Client: I have two sequences to discuss. The target is a transcriptional regulator of the XRE family from an unclassified Clostridium, and the sequence may be only one domain of it.
Target: MNESIIKKQVGARIKKYRQINKFTQFKLGELIDINQRQIALIESGKSYPSLSTLLKMTEVFKCNLSDLFADDLQLDEMQLKQKLKDMIENVDYENCKRLYGVIKNFINI
Starting binder, an antibody Fv with heavy and light chains: VH: EVQLVESGAEVKKPGASVKVSCKASGYTFTKSLMHWVRQAPGQRLEWMGWINPESGYTKYSQKFQDRVTITRDTSASTAYMELSSLRSEDTAIYYCARGGYYDDDDDDDDTISALDYWGQGTLVTVSS VL: QSALTQPASVSGSPGQSITISCTGTSSNIGGNNFVSWFQQHPGKAPKLMLYDVSKRASGVSSRFSGSKSGNTASLTISGLQAEDEADYYCSSEDIKGKVVFGGGTKLTVL

Computed backbone of the complex, before any changes:
């Protein structure tokens, strides 16, 4: 829900995949045509990568786009539904109202 | 102390090529980008491109990309800029400049990436 | 890439403050892009004064300061001195690592 938290989570995943591949920020930037400062801003959650940038990263990391956004890779439908249920267990009433609005709009009810 | 020493002045004819060298000292050559910037008499600074000396990866200005080649020799701590198909409007002072310093750490949020040290400049004169 | 726009000249008296502007677009000056400032005396190579908008290079006097608002970066020199008379250039680096310079500003100290 919070854009700042999401940016930091995506940035942390990108950093993890970079480290797994043994790339410096300079090396990743060379591979995807993005300067090192922008890589640093993306990884720290201060900047959101464009879709084009994300797609280049998936090619270089040899992963799926979903791997950069999700904690739990390769979940089946039942596992994903359970994960969504678990996520809402600790959401307070006000944020539940906001989340309900987002989900309702997304699934077009 | 960081120093960038460029090769001497050149006089060339139109259609020829020129290769300017830039010898670096006082820092780890492979940990900073090397930029090339030119300045025609009385004109503004023009960025030509940079090289990452570690990898050899280059980035060029669109204006120069078809005529410029930037290379390096890491064992000599030297960068090179070669400009081909010279024209009279290529008469200028050609500078190398250090930038884009990084260390081996993964957390480079506040890297010094400006052009912080410059060579003395190499005058290239193109005349018939 | 388009050059960044700077005034052709500015002037001031010793002890005064002056500001030099550098205007570009959201793709170079705007956003999170680097902005640097260089001082160039006649016959000399440029010298870095400020980088990353407002950070002073090593050994640069605190009389030099920088800021950015929207697509315009500014260099301010307080307490003008005769040796400040020079050409001043701004630069920016885009997301792909390409650099662009401003057209330069001649500062005259009377």
């Amino acid at each position: 829900m919070n854009e700042s938290i999401i940016k930091k989570q995506v940035g942390a995943r990108i950093k993890k995949y970079r480290q797994i591949n043994k790339f410096t920020q300079f090396k990743l930037g060379e591979l995807i045509d993005i300067n090192q400062r922008q890589i640093a801003l993306i990884e720290s959650g201060k900047s959101y990568p464009s879709l084009s940038t994300l797609l280049k990263m998936t090619e270089v990391f040899k992963c799926n786009l979903s791997d950069l956004f999700a904690d739990d890779l390769q979940l089946d439908e039942m596992q994903l539904k359970q994960k969504l249920k678990d996520m809402i267990e600790n959401v307070d009433y006000e944020n539940c109202k906001r989340l309900y609005g987002v989900i309702k709009n997304f699934i077009n009810i | 102390e960081v120093q960038l020493v460029e090769s001497g002045a050149e006089v060339k004819k139109p259609g020829a090529s020129v290769k300017v060298s830039c010898k670096a000292s006082g820092y780890t050559f492979t940990k900073s980008l090397m930029h090339w910037v030119r300045q025609a008499p009385g004109q503004r600074l023009e960025w030509m491109g940079w090289i990452n000396p570690e990898s050899g990866y280059t980035k060029y200005s669109q204006k120069f990309q078809d005529r410029v080649t930037i290379t390096r020799d890491t064992s000599a701590s030297t960068a090179y800029m070669e400009l081909s198909s010279l024209r009279s409007e290529d008469t200028a002072i050609y500078y190398c400049a250090r930038g884009g310093y990084y260390d081996d750490d993964d957390d480079d949020d506040d890297t010094i990436s400006a052009l912080d040290y410059w060579g003395q400049g190499t005058l290239v004169t193109v005349s018939s | 890439q388009s050059a960044l726009t700077q005034p052709a000249s500015v002037s001031g008296s010793p002890g005064q403050s002056i500001t030099i502007s550098c205007t570009g677009t959201s793709s170079n000056i705007g956003g999170n892009n680097f902005v640097s400032w260089f001082q160039q005396h006649p016959g000399k190579a440029p010298k870095l004064m400020l980088y990353d908008v407002s950070k002073r290079a090593s050994g640069v006097s605190s009389r030099f300061s920088g800021s950015k608002s929207g697509n315009t970066a500014s260099l301010t020199i307080s307490g003008l001195q005769a040796e400040d008379e020079a050409d001043y250039y701004c630069s920016s680096e885009d997301i792909k690592g390409k650099v662009v310079f401003g057209g330069g500003t001649k500062l005259t100290v009377l």
Where does this binder sit on the target?

Consultant: On a patch of helices and loops. The structures and binding effects we discuss are all computed; none has been measured. Residue numbers simply count along each chain, not by an antibody scheme.

In the heavy chain, L33 and Y102 pack on target F26, N52 and S55 hydrogen-bond to target E30, and Y57 lies against E30. K59 pairs with target D33, and D107 with target K15. In the light chain, F34 packs on target R37 and D52 forms a salt bridge with it. K96 pairs with D33, while D94 and I95 hold target N35 through their backbones. I95 also packs on target I34 and Q38.

Client: Starting from that design, what are heavy L33I and T111V with light E93N likely to do to binding?

Consultant: Likely diminish it, by prediction, so the starting design stays the best so far. I33 in CDR-H1 still packs on target F26, V111 in CDR-H3 gains packing on F26 and Q36, and light N93 only grazes N35, as E93 did. But the pose shifts, bringing heavy D107 close to target E43. Repulsion between those two acids may offset the gains, though the three mutations can't be separated.

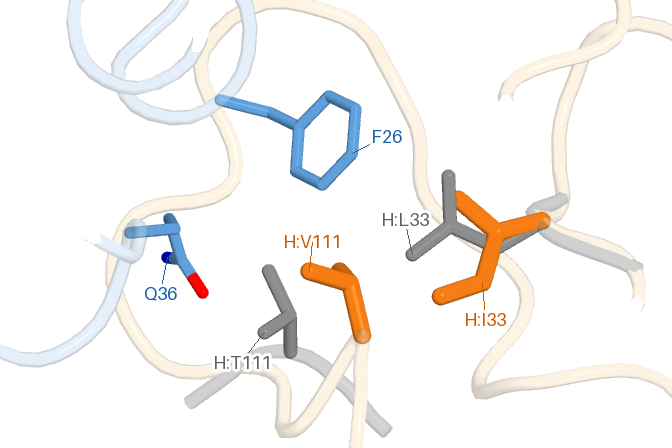
Heavy L33I and T111V near target F26 and Q36, with the old side chains gray, the new ones orange and the target's residues blue. In every panel, a dashed line is a polar contact in that particular model; a bond that most other predictions lack is treated as absent in the text.

Client: On the same design, how would heavy N52H with light D52W and K96R change the binder's engagement with the target?

Consultant: It is predicted to weaken engagement, and the mutant is set aside. The model finds no placement it can trust, so only the old contacts can be read: heavy N52 on target E30, light D52 on R37, light K96 on D33. Arginine keeps the positive charge at 96, but tryptophan at 52 can't replace an acid's salt bridge with R37. That makes D52W a plausible culprit, not a proven one.

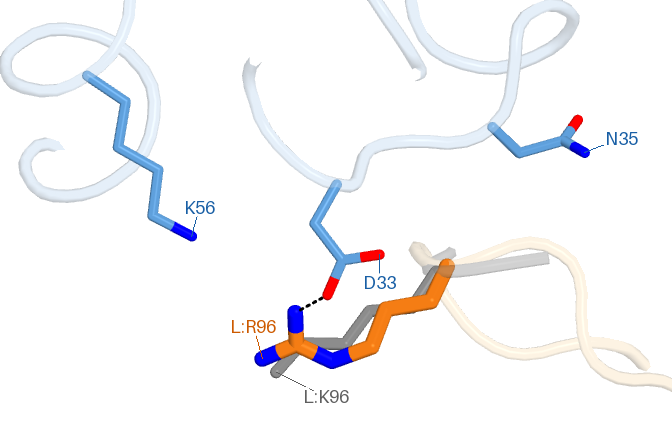
Light K96R near target D33 and N35.

Client: How should the mutant with heavy D109E and light F34Y and K96L be ranked against the best design so far?

Consultant: Far below it, in predicted binding. Again the new pose is too uncertain to read. Before the change, heavy D109 only brushes target R37, S44 and K46, light F34 packs on R37, and light K96 pairs with D33. Leucine carries no charge, so losing the partner for D33 may be a large part of the cost. The shares of the other two mutations are unknown.

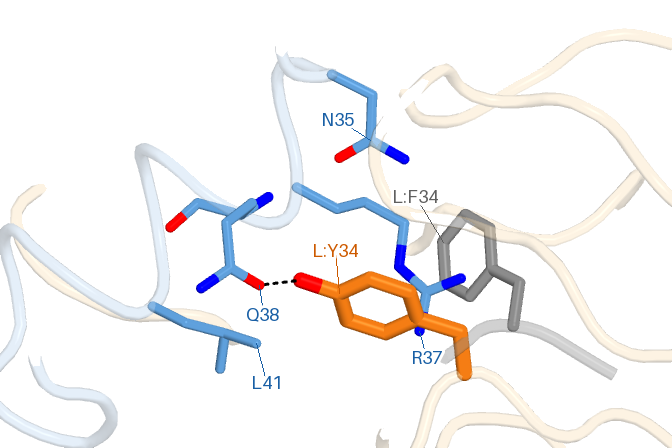
Light F34Y near target N35, R37, Q38 and L41.

Client: Is it true that heavy Y57H and Y102I with light I95L would leave binding to the target unaffected?

Consultant: No, binding is expected to drop, and the starting design still leads. H57 stays on target E30 and adds a hydrogen bond, and I102 still packs on F26. Heavy W50 and N52 now reach F26 too, and the backbone of heavy D103 bonds to Q36. Against that, N52 and S55 lose their hydrogen bonds to E30, and light L95 no longer packs on I34. Those losses may outweigh the gains, but no single mutation can be blamed.

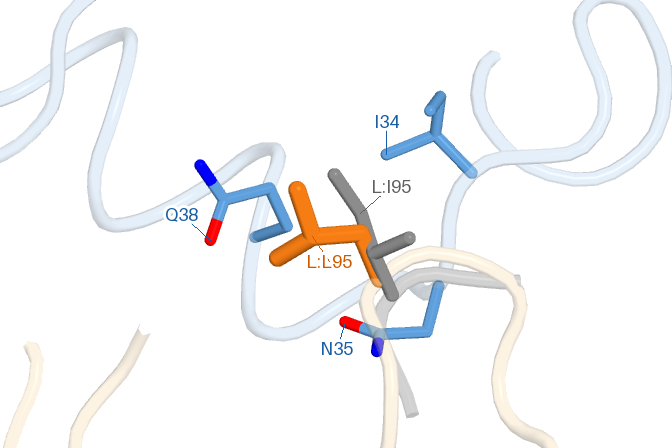
Light I95L near target I34, N35 and Q38.

Client: Does the heavy S55N mutant retain less affinity for the target than the best design so far?

Consultant: Yes, it is predicted to retain less, and here the mutation stands alone. Yet N55, in CDR-H2, keeps the hydrogen bond to target E30, and neighbouring N52 even gains packing on F26. The contacts don't explain the drop. All they show is that keeping this bond is not enough to keep the ranking.

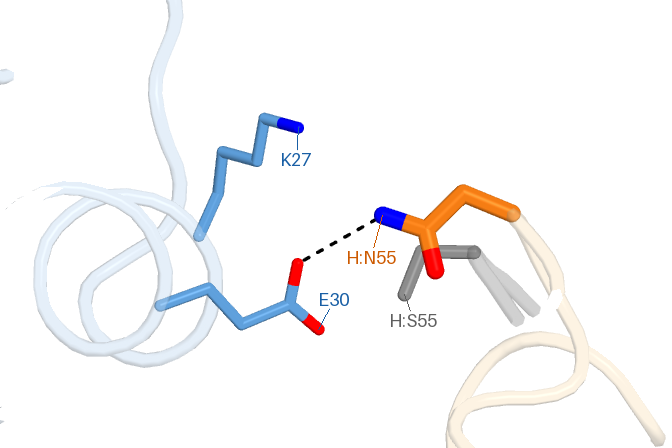
Heavy S55N near target K27 and E30.

Client: Does heavy D105K, on the starting design, favour or disfavour binding to the target?

Consultant: It does neither, by prediction: the mutant ranks about level, and the mutation is not carried forward. Position 105, in CDR-H3, has no steady target contact as aspartate or as lysine, which probably explains why reversing its charge matters so little. Nearby, heavy Y102 picks up packing on target Q36 and heavy D106 on K15, without a visible benefit.

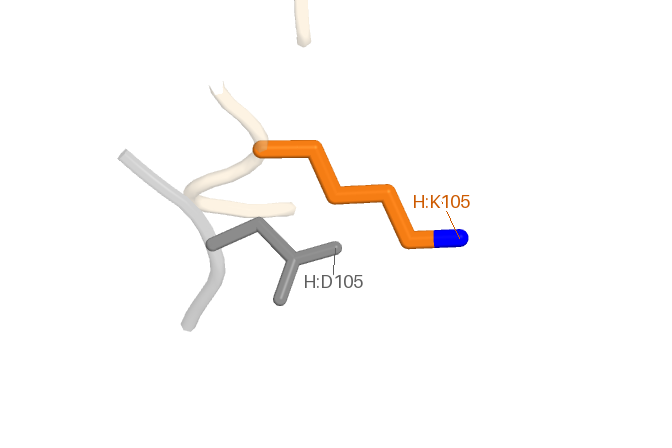
Heavy D105K, with no target residue close enough to be drawn.

Client: What are heavy L33I and Y57R with light N32F likely to do to binding?

Consultant: Likely diminish it severely, according to the model, so the starting design remains in front. No dependable pose emerges. Originally heavy L33 packs on target F26, heavy Y57 lies on E30, and light N32 lightly touches Q38, L41, K46 and S47. Charge alone would suggest arginine suits E30, so it doesn't account for the loss. With no readable contacts, the cause stays open.

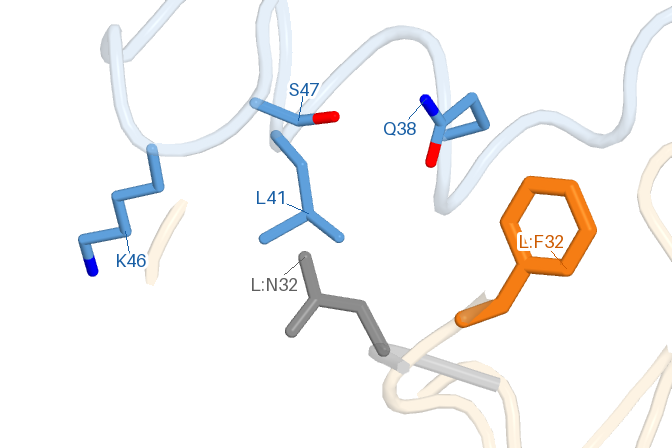
Light N32F near target Q38, L41, K46 and S47.

Client: How would heavy S55T and G100N with light D94Q change the binder's engagement with the target?

Consultant: The prediction is weaker engagement, so none of the three is kept. On paper the contacts look intact or better: heavy T55 keeps its hydrogen bond to target E30 and also packs there, heavy N100 now packs on F26, and light Q94 keeps its backbone bond to N35. Nothing in that list explains the loss, and a fuller set of contacts is evidently no guarantee of a better ranking.

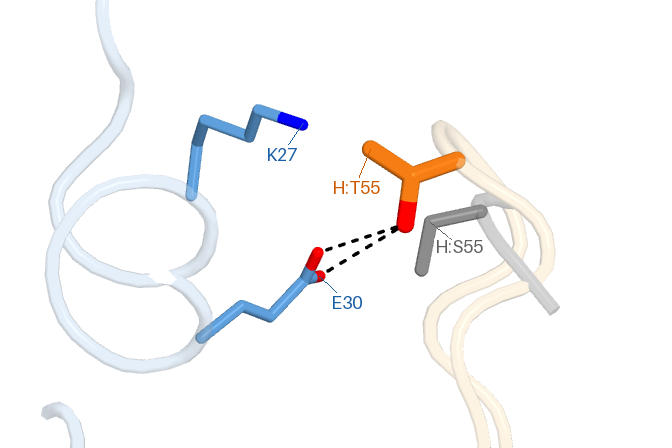
Heavy S55T near target K27 and E30.

Client: How should the mutant with light D52E and G97I be ranked against the best design so far?

Consultant: Far below it in predicted binding. The modelled complex is too uncertain to show what replaces the old contacts. D52, in CDR-L2, had its salt bridge to target R37, and glutamate keeps that charge on a longer side chain. G97, in CDR-L3, sat lightly beside N35. Isoleucine puts bulk where there was no side chain at all, so crowding is a reasonable suspicion, though D52E may contribute.

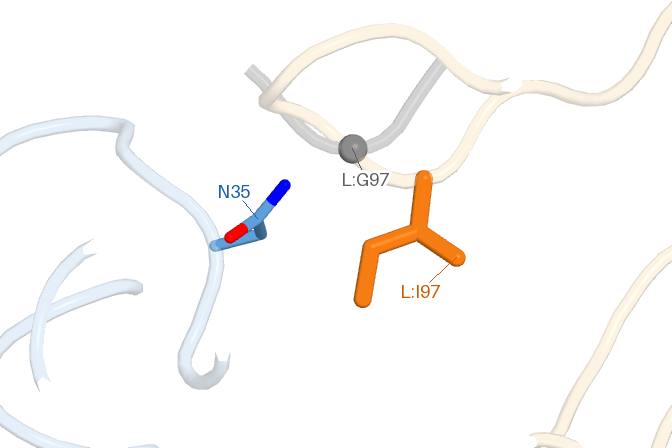
Light G97I near target N35.

Client: Is it true that heavy N52D and T111N with light V99I would leave binding to the target unaffected?

Consultant: No, binding is predicted to drop sharply, and the starting design holds its place. The pose can't be trusted. Heavy T111 and light V99 had no steady target contact to lose, whereas heavy N52 hydrogen-bonded to target E30. Aspartate there would set one negative charge against another, which makes N52D the likeliest source of trouble, although it wasn't tried alone.

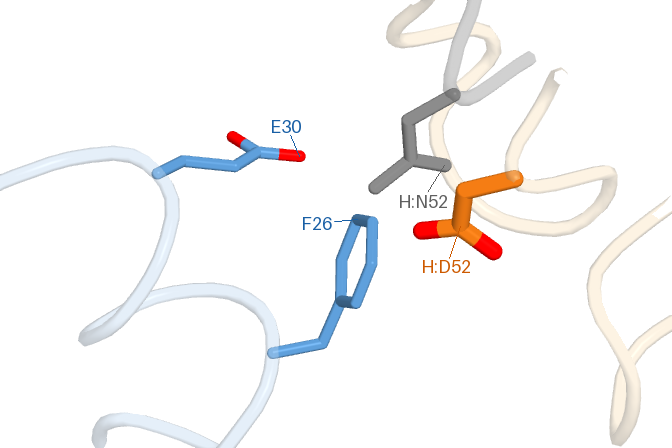
Heavy N52D near target F26 and E30.

Client: Does the heavy Y101W mutant retain less affinity for the target than the best design so far?

Consultant: No, it is predicted to retain about the same, so the starting design is kept. Y101, in CDR-H3, only skims target F26, and W101 has no steady contact. Meanwhile the side chain of heavy D104 gains a hydrogen bond to the backbone of Q25. With so little resting on residue 101, a larger aromatic ring there seems to be tolerated.

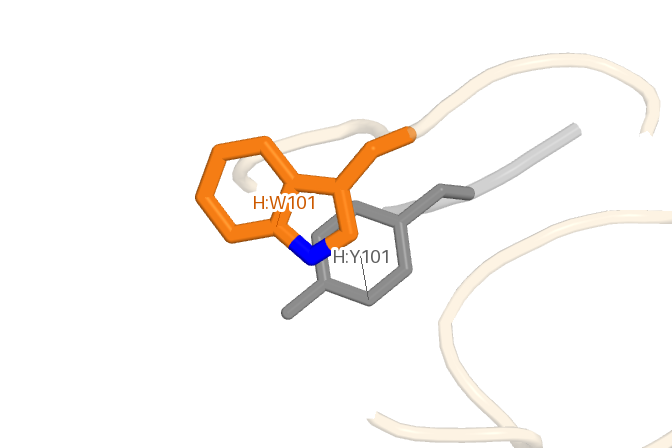
Heavy Y101W, with no target residue close enough to be drawn.

Client: Does heavy D109E together with light F34W favour or disfavour binding to the target?

Consultant: It favours binding, by prediction, and this mutant becomes the best design so far, with both mutations carried forward. E109, in CDR-H3, turns a glancing touch into packing and a salt bridge with target K46. W34, in CDR-L1, spreads from R37 onto N35, Q38 and L41. A larger aromatic surface and a new charge pair could both help, but the credit is shared.

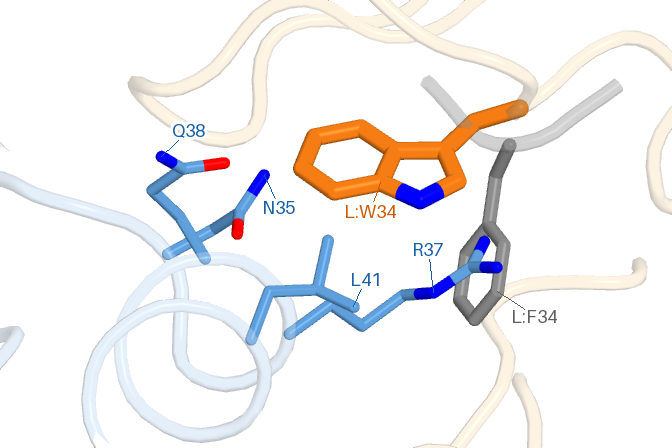
Light F34W near target N35, R37, Q38 and L41.

Client: On that new best, what are heavy Y102I, T111N and I112W likely to do to binding?

Consultant: Likely enhance it, the model says, so all three join the best design so far. I102 still packs on target F26, now joined by heavy W50 and N52, and the backbone of heavy D103 bonds to Q36. W112 gains packing on R37, while N111 has no steady contact. The price is N52's hydrogen bond to E30 and E109's contacts with K46. Fuller cover over greasy F26 may repay that, though the three mutations aren't separated.

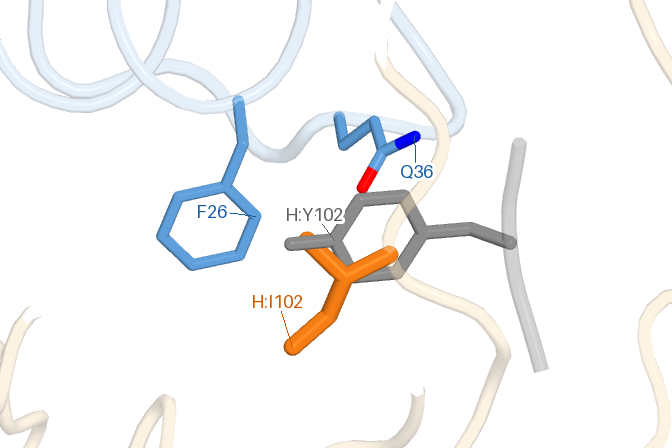
Heavy Y102I near target F26 and Q36.

Client: Building on that, how would heavy N52I with light I95L change the binder's engagement with the target?

Consultant: Engagement is predicted to weaken greatly, and neither mutation is kept. I52 still packs on target F26, and L95 keeps its backbone pairing with N35 and its packing on Q38, but not on I34. Heavy E109 recovers its salt bridge with K46. However, heavy W50 comes off F26 and the D103 backbone loses Q36. Losing those two contacts may outweigh the regained charge pair, but which mutation causes it is unclear.

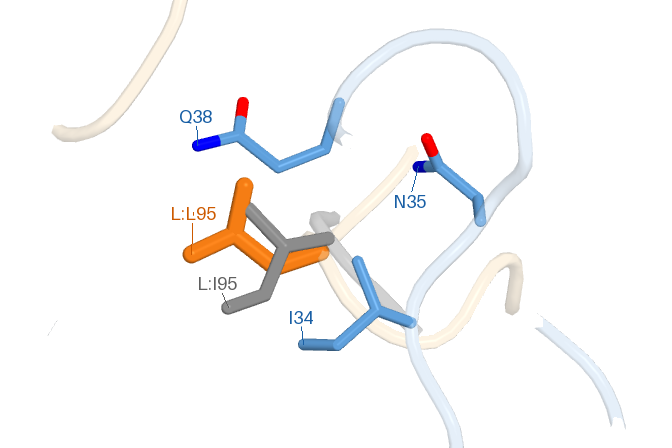
Light I95L near target I34, N35 and Q38.

Client: How should heavy D105K be ranked now, against the best design so far?

Consultant: Above it, in predicted binding, so K105 is carried forward. In this background D105 forms a salt bridge with target R18. Once it is lysine, heavy D104 takes over R18 and also bonds through its side chain to the Q25 backbone. The backbones of K105 and I102 bond to Q25 and Q36. Light I95 gives up its packing on I34 and Q38. R18 still has an acidic partner, which may be why the swap is affordable. The same mutation made no clear difference in the starting design, so its value depends on its surroundings.

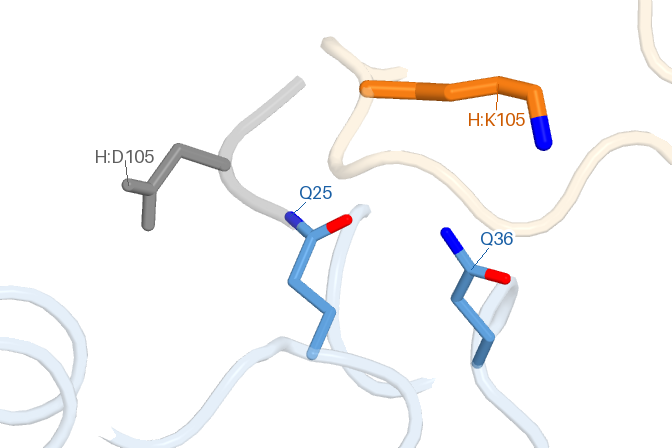
Heavy D105K near target Q25 and Q36.

Client: Is it true that heavy K105D with light W34F would leave binding to the target unaffected?

Consultant: No, binding is expected to fall a long way, so K105 and W34 both stay. D105 takes back target R18 from D104, and the backbone bonds from 105 to Q25 and from I102 to Q36 disappear. F34 still packs on R37 and L41 but no longer on N35 or Q38, as might be expected of a smaller ring. Lysine at 105 has already helped by itself in this setting, so reversing it probably costs something. How much W34F adds is unresolved.

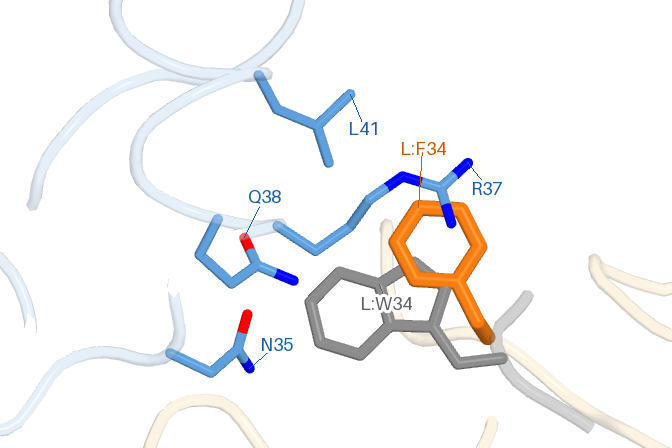
Light W34F near target N35, R37, Q38 and L41.

Client: Does the heavy I102Y mutant retain less affinity for the target than the best design so far?

Consultant: Yes, far less by prediction, and with one mutation the effect belongs to residue 102. I102 packs on target F26 and its backbone bonds to Q36. Y102 packs on Q36 instead, and the pose shifts: heavy W50 leaves F26, the D103 backbone loses Q36, and D104 loses its salt bridge with R18. A compact, wholly nonpolar side chain seems to suit F26 better in this background.

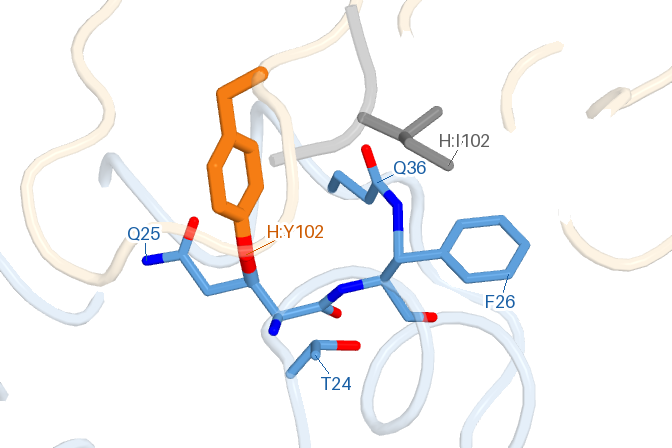
Heavy I102Y near target T24, Q25, F26 and Q36.

Client: Which design stands as the overall best?

Consultant: The one that gained heavy D105K on top of heavy D109E, Y102I, T111N and I112W and light F34W. It is predicted to bind far better than the starting design.
Best design: VH: EVQLVESGAEVKKPGASVKVSCKASGYTFTKSLMHWVRQAPGQRLEWMGWINPESGYTKYSQKFQDRVTITRDTSASTAYMELSSLRSEDTAIYYCARGGYIDDKDDDEDNWSALDYWGQGTLVTVSS VL: QSALTQPASVSGSPGQSITISCTGTSSNIGGNNWVSWFQQHPGKAPKLMLYDVSKRASGVSSRFSGSKSGNTASLTISGLQAEDEADYYCSSEDIKGKVVFGGGTKLTVL

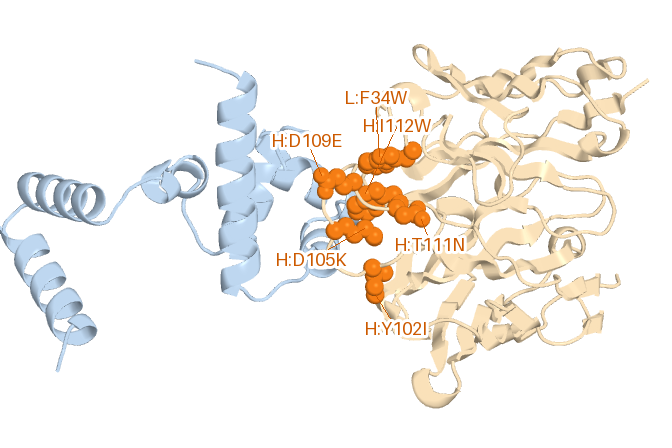
The whole complex, with the target pale blue, the binder pale orange and the side chains that differ from the start shown as orange spheres.

Client: So what does this target want from a binder?

Consultant: The predictions favor a greasy cluster over target F26, built from heavy L33, W50 and I102, with N52 alongside. Isoleucine at 102 has the firmest support, because tyrosine alone undoes much of the gain in the improved design. They also favor broad aromatics near R37: light W34 and heavy W112. Both arrived in company, so their individual worth is less certain.

Around that core, charges should be matched. Light D52 answers target R37, heavy D104 answers R18, heavy D107 answers K46, and heavy K59 and light K96 answer D33. Lysine at heavy 105 helps in the improved design, where D104 covers R18, but not noticeably in the original.

As for what to avoid, an acid at heavy 52 would face target E30, and bulk at light 97 is suspect, though neither was tested alone. Heavy S55 is best left as it is: asparagine alone ranks worse, and threonine did so in company. Light I95 also looks worth keeping, since leucine appears only in mutants that lose ground, always beside other mutations.